Substitutions in a nanobody against a Streptomyces phosphopantetheine-binding protein

Target, the phosphopantetheine-binding protein (possibly a single domain of it): MTPVAAHLAQARDLLRGCLRPPSMSDLISDTDLLAYAGVDSLATIQLIARCEAVLDRPLTPHEAGGLDSITAVAELLATSPAAGTGTSTEGTSERGRA

Starting nanobody, numbered sequentially along the chain: QVQLQESGGGLVQAGGSLRLSCAASGNISSFLYTGWYRQAPGKEREFVASILKDGTIFYADSVKGRFTISRDNAKNTVYLQMNSLKPEDTAVYYCAVFVRRGSGGRDFERYWGQGTQVTVSS

All structures and outcomes here are computed predictions, and no affinity has been measured.

Round 1. Judged against the starting design, Leu52Ile with Phe98Tyr confers improved predicted binding. In CDR2, Ile52 packs against target Gln46 and Ala49 as leucine did, and in CDR3, Tyr98 keeps the contacts with target Ile45 and Ile48. Binder Arg110 gains a hydrogen bond to the target's Leu59 backbone, which may contribute. Both substitutions enter the baseline, the best design so far.

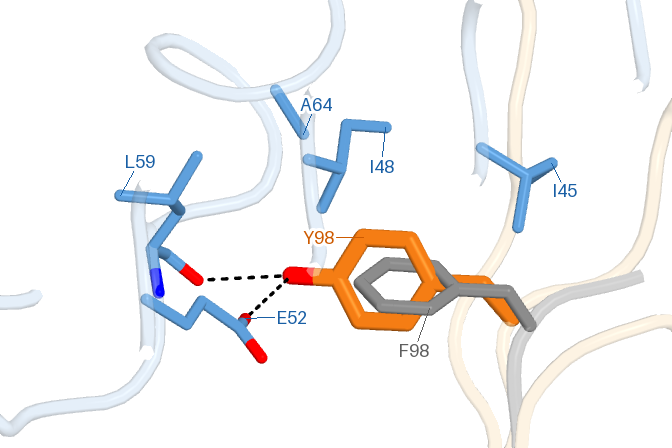
Phe98Tyr near target Ile45 and Ile48, with the old binder laid onto the new pose (old side chain gray, new orange, target blue). Here and below, any dashes link polar atoms that lie close in one sampled model; the discussion ignores those that don't recur across predictions.

Round 2. For Asp54Thr with Tyr111His, predicted affinity falls sharply. Binder Asp54 had hydrogen-bonded to target Gln46, while Tyr111 only grazed target Ser93. The variant cannot be placed reliably on the target, so its contacts are unknown and neither substitution can be singled out. Both are dropped.

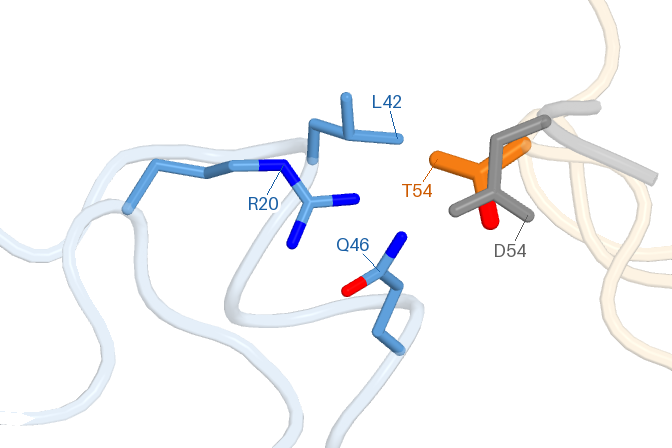
Asp54Thr laid onto the earlier pose, near target Arg20, Leu42 and Gln46.

Round 3. Should Gly105Arg be made, recognition of the target is predicted to improve. This CDR3 glycine had no stable contact. In a shifted pose, arginine forms a salt bridge with target Asp68, packs against Thr44 and hydrogen-bonds to the Gly65 and Leu67 backbone. A long, positive side chain appears to suit this acidic loop and its accessible backbone. Arg105 is carried forward.

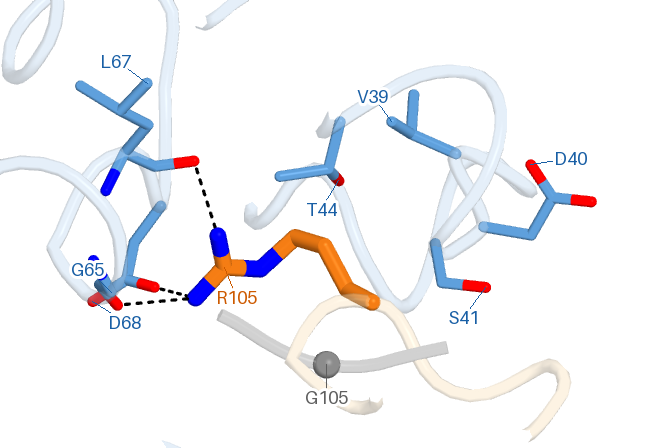
Gly105Arg with target Thr44, Gly65, Leu67 and Asp68.

Round 4. Following Tyr33Leu and Lys53Ser, the nanobody is expected to bind more strongly. In CDR1, Leu33 keeps the packing on target Ile45 and Ala49 but gives up tyrosine's hydrogen bond to Glu52, which therefore seems dispensable. Binder Ser53 brushes target Leu42 and Gln46, where lysine had no lasting contact. Smaller side chains may fit better against this helix, though their effects are not separated. Both are kept.

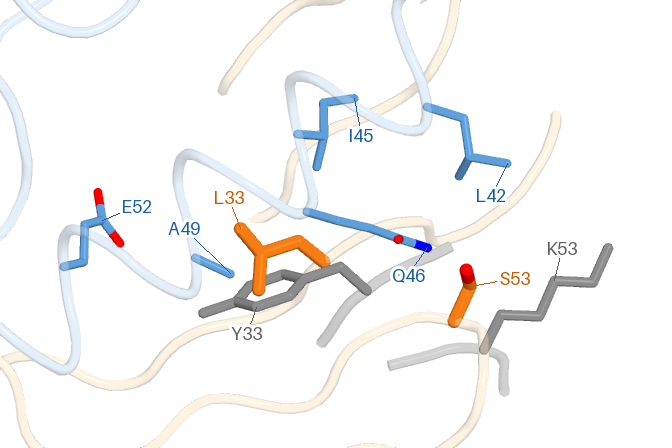
Tyr33Leu and Lys53Ser beside target Leu42, Ile45, Gln46, Ala49 and Glu52.

Round 5. Judged against the baseline, Gly104Met confers essentially no change in predicted binding. The glycine backbone hydrogen-bonded to target Ser41, whereas methionine makes no persistent contact. Binder Arg100 loses its salt bridge to target Asp40, while binder Phe47 and Phe58 gain packing on target Glu52 and Ala49, respectively. These changes may offset one another. Gly104 stays.

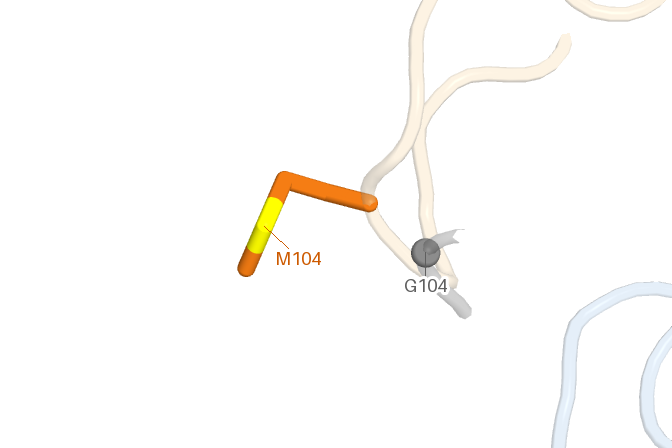
Gly104Met, with no target residue close enough to be drawn.

Round 6. For Phe58Tyr with Phe108Tyr, predicted affinity is flat. Binder Tyr58 adds a hydrogen bond to target Arg50 and packing on Ala49. Binder Tyr108 hydrogen-bonds to the target's Ala64 backbone and keeps Ile45 and Ile48, but loses Thr44 and Gly96. The new bonds may merely repay the cost of taking hydroxyls out of water. Neither substitution is kept.

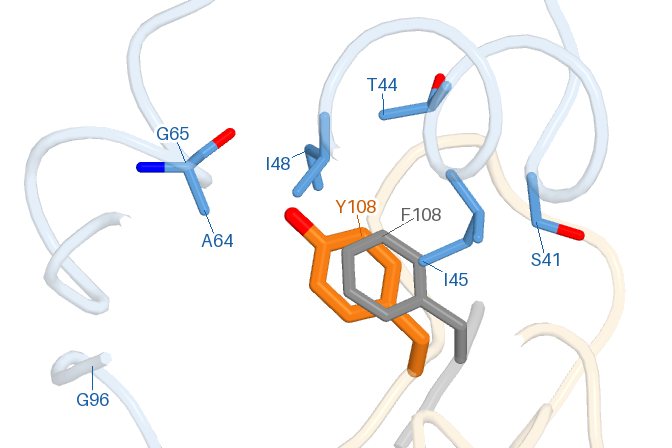
Phe108Tyr among target Thr44, Ile45, Ile48 and Ala64.

Round 7. Should Leu32Phe and Arg106Tyr be made, recognition is predicted to continue largely unaltered. Binder Phe32 loses the packing that leucine made on target Leu42 and Ile45. Binder Tyr106 trades a salt bridge with target Asp68 for hydrogen bonds to Asp68 and the Leu67 backbone, plus packing on Thr44 and Gly65. Gains at one position could mask losses at the other. The baseline stands.

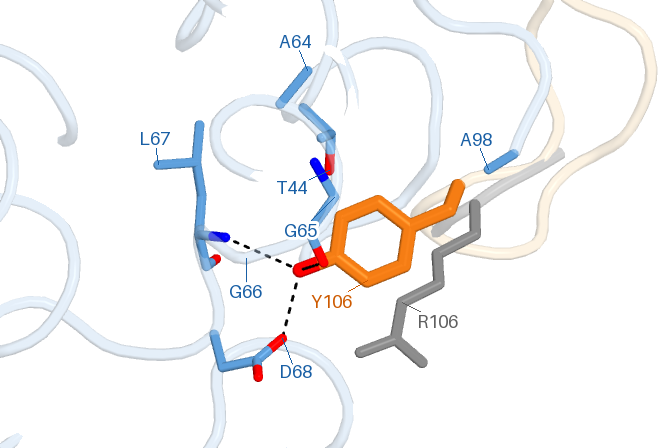
Arg106Tyr with target Thr44, Gly65, Leu67 and Asp68.

Round 8. Following Phe108Ile and Arg110Tyr, the nanobody is expected to bind much more weakly. Binder Ile108 only skims the target, where phenylalanine packed on Thr44, Ile45 and Ile48. Binder Tyr110 rests on target Pro61, giving up arginine's salt bridges to Glu52 and Glu94 and its hydrogen bond to the Leu59 backbone. The pose moves, and either loss could be responsible. Both substitutions are discarded.

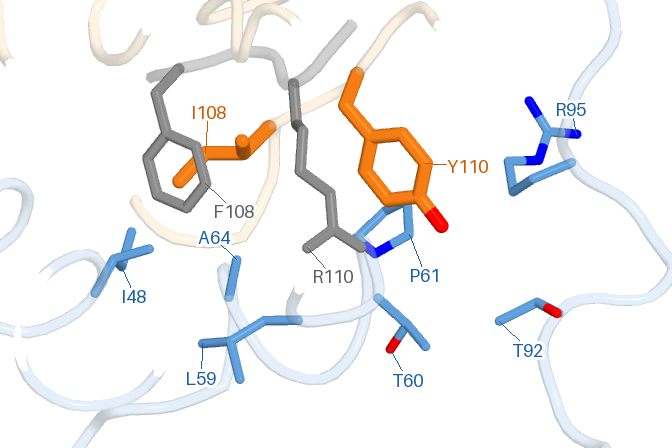
Phe108Ile and Arg110Tyr near target Ile48, Leu59, Pro61 and Ala64.

Round 9. Judged against the baseline, Leu32Ile with Asp107Gly confers greatly diminished predicted binding. Binder Ile32 keeps target Ile45 but loses Leu42, and Gly107 lacks aspartate's light touch on target Ser41. These small losses hardly explain the drop. Glycine may loosen CDR3, since binder Arg100, Gly102 and Arg105 each lose a polar contact. Neither substitution is retained.

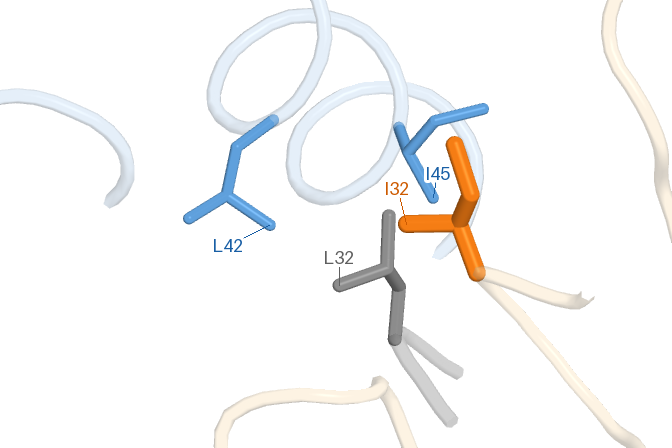
Leu32Ile beside target Leu42 and Ile45.

Round 10. For Arg106Asn with Phe108Leu, predicted affinity rises. Binder Asn106 gives up the salt bridge to target Asp68 and only grazes that region, while Leu108 retains just Ile45 from phenylalanine's packing. Elsewhere, binder Phe47, Asp54 and Phe58 gain contacts with target Glu52, Gln46 and Ala49, respectively. Similar gains accompanied rounds 5 and 8, so the contacts leave the improvement unexplained. Both substitutions join the baseline.

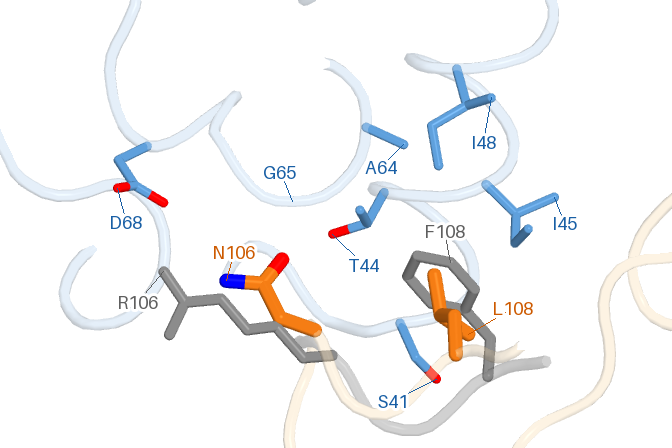
Arg106Asn and Phe108Leu near target Thr44, Ile45, Ala64 and Asp68.

Round 11. Should Leu32Ile and Leu33Val be made, recognition is predicted to deteriorate markedly. Both CDR1 residues keep their packing, and Ile32 adds target Leu42, but the pose shifts and the contacts gained elsewhere in round 10 disappear. Side chains branched next to the backbone may fit this loop poorly. Ile32 also featured in the drop of round 9, though it is never tested alone. Both leucines stay.

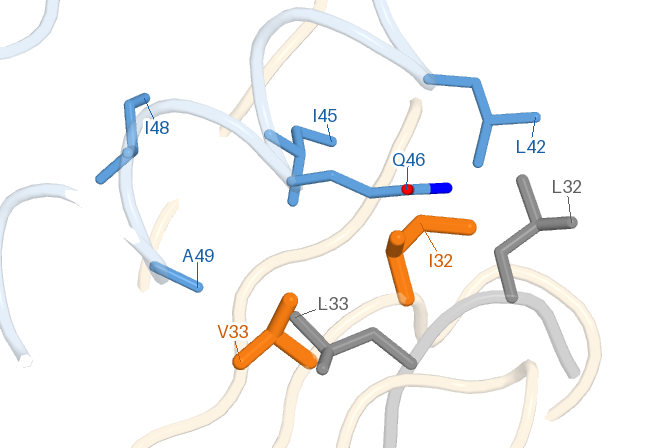
Leu32Ile and Leu33Val facing target Leu42, Ile45 and Ala49.

Round 12. Following Arg110Leu, the nanobody is expected to bind far more weakly. Leucine packs on target Pro61 but can form neither the salt bridge to Glu52 nor the hydrogen bond to the Leu59 backbone. This lone substitution suggests that nonpolar packing cannot replace arginine's charge and hydrogen bonding, and that Arg110Tyr contributed to the drop in round 8. Arg110 remains.

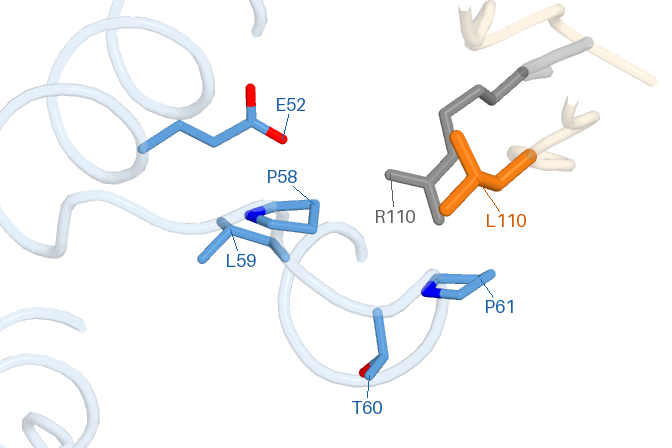
Arg110Leu with target Glu52, Leu59 and Pro61.

Round 13. Judged against the baseline, Phe58Leu confers no appreciable change in predicted binding. Binder Leu58 still packs on target Ala49 and Arg50 but loses Ala53. An aromatic ring thus appears unnecessary for covering this stretch of helix. With no gain, Phe58 stays.

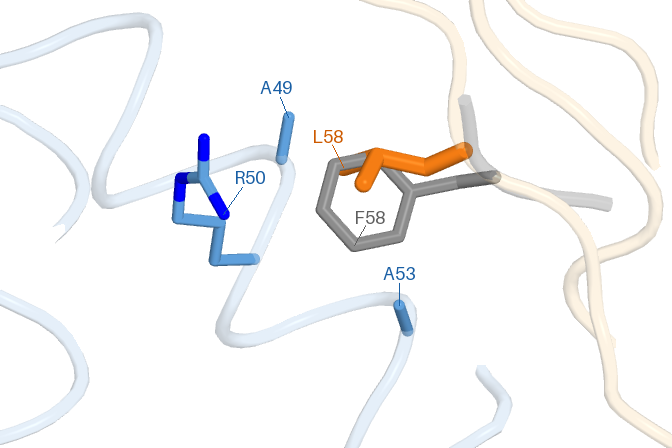
Phe58Leu against target Ala49, Arg50 and Ala53.

Round 14. For Leu33Ile with Phe58Trp, predicted affinity drops steeply. Binder Ile33 adds target Ile48 to its packing, Trp58 loses target Ala53, and the pose shifts, taking binder Tyr98 off target Ile45. Losing Ala53 was tolerated in round 13, so tryptophan's bulk or branching near the backbone at position 33 is a likelier cause. Both substitutions are dropped.

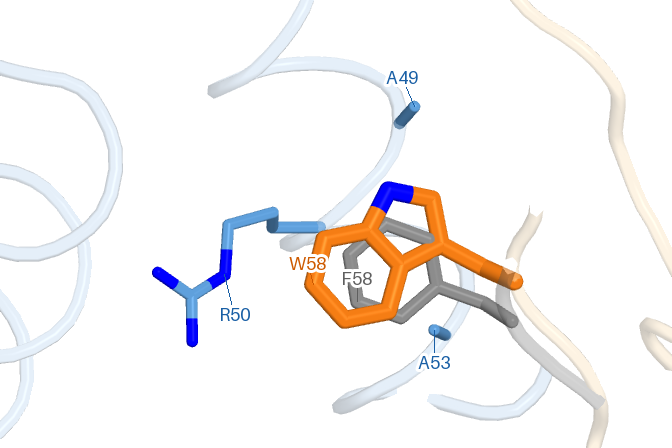
Phe58Trp against target Ala49, Arg50 and Ala53.

Round 15. Should Ile52Val and Arg110Glu be made, recognition is predicted to deteriorate severely. Binder Ile52 had packed on target Ile45, Gln46 and Ala49, and Arg110 had paired with target Glu52. No dependable pose emerges for the variant. Glutamate would probably repel target Glu52, consistent with round 12, although the shorter valine may also contribute. Neither is kept.

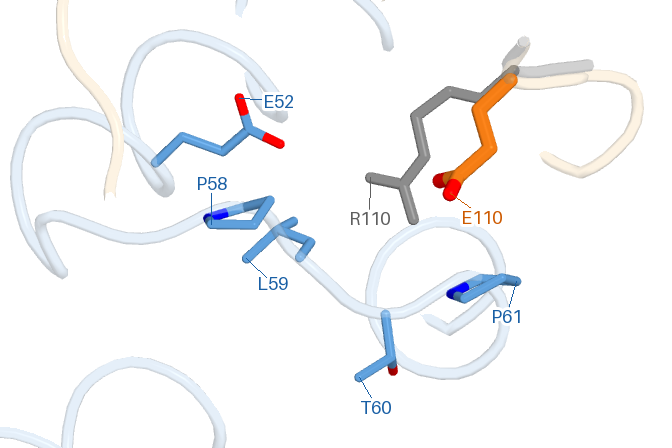
Arg110Glu laid onto the earlier pose, near target Glu52, Leu59 and Pro61.

Round 16. Following Arg105Phe and Leu108Pro, the nanobody is expected to bind about as strongly as before. Binder Phe105 has no stable contact, forfeiting arginine's network with target Val39, Thr44, Leu67 and Asp68. Binder Pro108 keeps target Ile45 and adds Ser41 in a shifted pose. Proline may compensate by stiffening CDR3, but the contacts do not explain why so large a loss is tolerated. The baseline is unchanged.

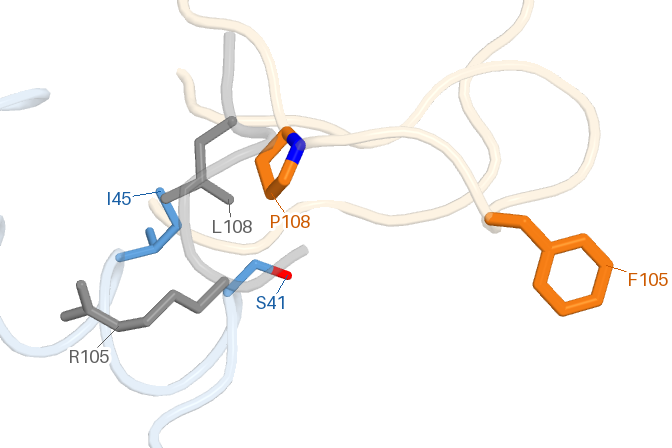
Arg105Phe and Leu108Pro near target Ser41 and Ile45, with the old binder laid onto the new pose.

The best design is that of round 10, carrying Tyr33Leu, Leu52Ile, Lys53Ser, Phe98Tyr, Gly105Arg, Arg106Asn and Phe108Leu. Its interface is modelled with confidence, and its predicted binding is far better than that of the starting design.

Final nanobody: QVQLQESGGGLVQAGGSLRLSCAASGNISSFLLTGWYRQAPGKEREFVASIISDGTIFYADSVKGRFTISRDNAKNTVYLQMNSLKPEDTAVYYCAVYVRRGSGRNDLERYWGQGTQVTVSS

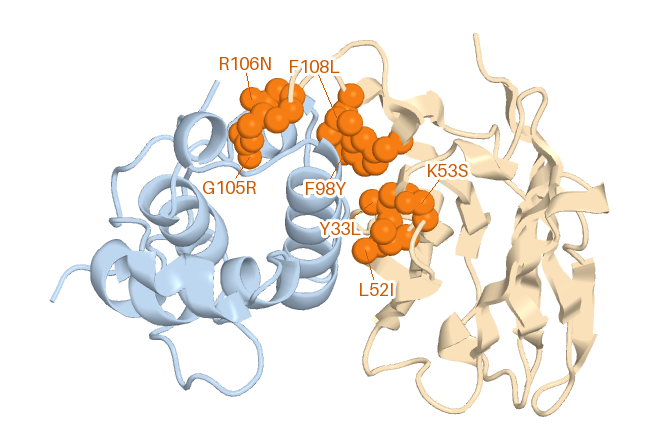
The final complex, with the target pale blue, the binder pale orange and side chains that differ from the start as orange spheres.

The predictions favor a binder that covers the target helix from Ile45 to Ala53 with largely nonpolar side chains. Binder Leu32, Leu33, Ile52, Tyr98 and Leu108 converge on target Ile45, and position 58 accepts phenylalanine or leucine over target Ala49 and Arg50. The framework extends this surface, with Tyr37, Arg45 and Trp112 on target Pro58 and Phe47 pairing backbones with target Asp56, although these residues were never varied.

Among polar contacts, the clearest preference is for arginine at binder position 110, facing target Glu52 and the Leu59 backbone. Arginine at position 105, reaching target Asp68, is favored over glycine, though it can be replaced when proline occupies position 108. Binder positions 104 and 106 appear tolerant.

The predictions disfavor nonpolar or acidic replacements for Arg110. On the weaker evidence of paired substitutions, they also disfavor isoleucine at binder position 32, isoleucine or valine at 33, tryptophan at 58, glycine at 107, and Asp54Thr combined with Tyr111His.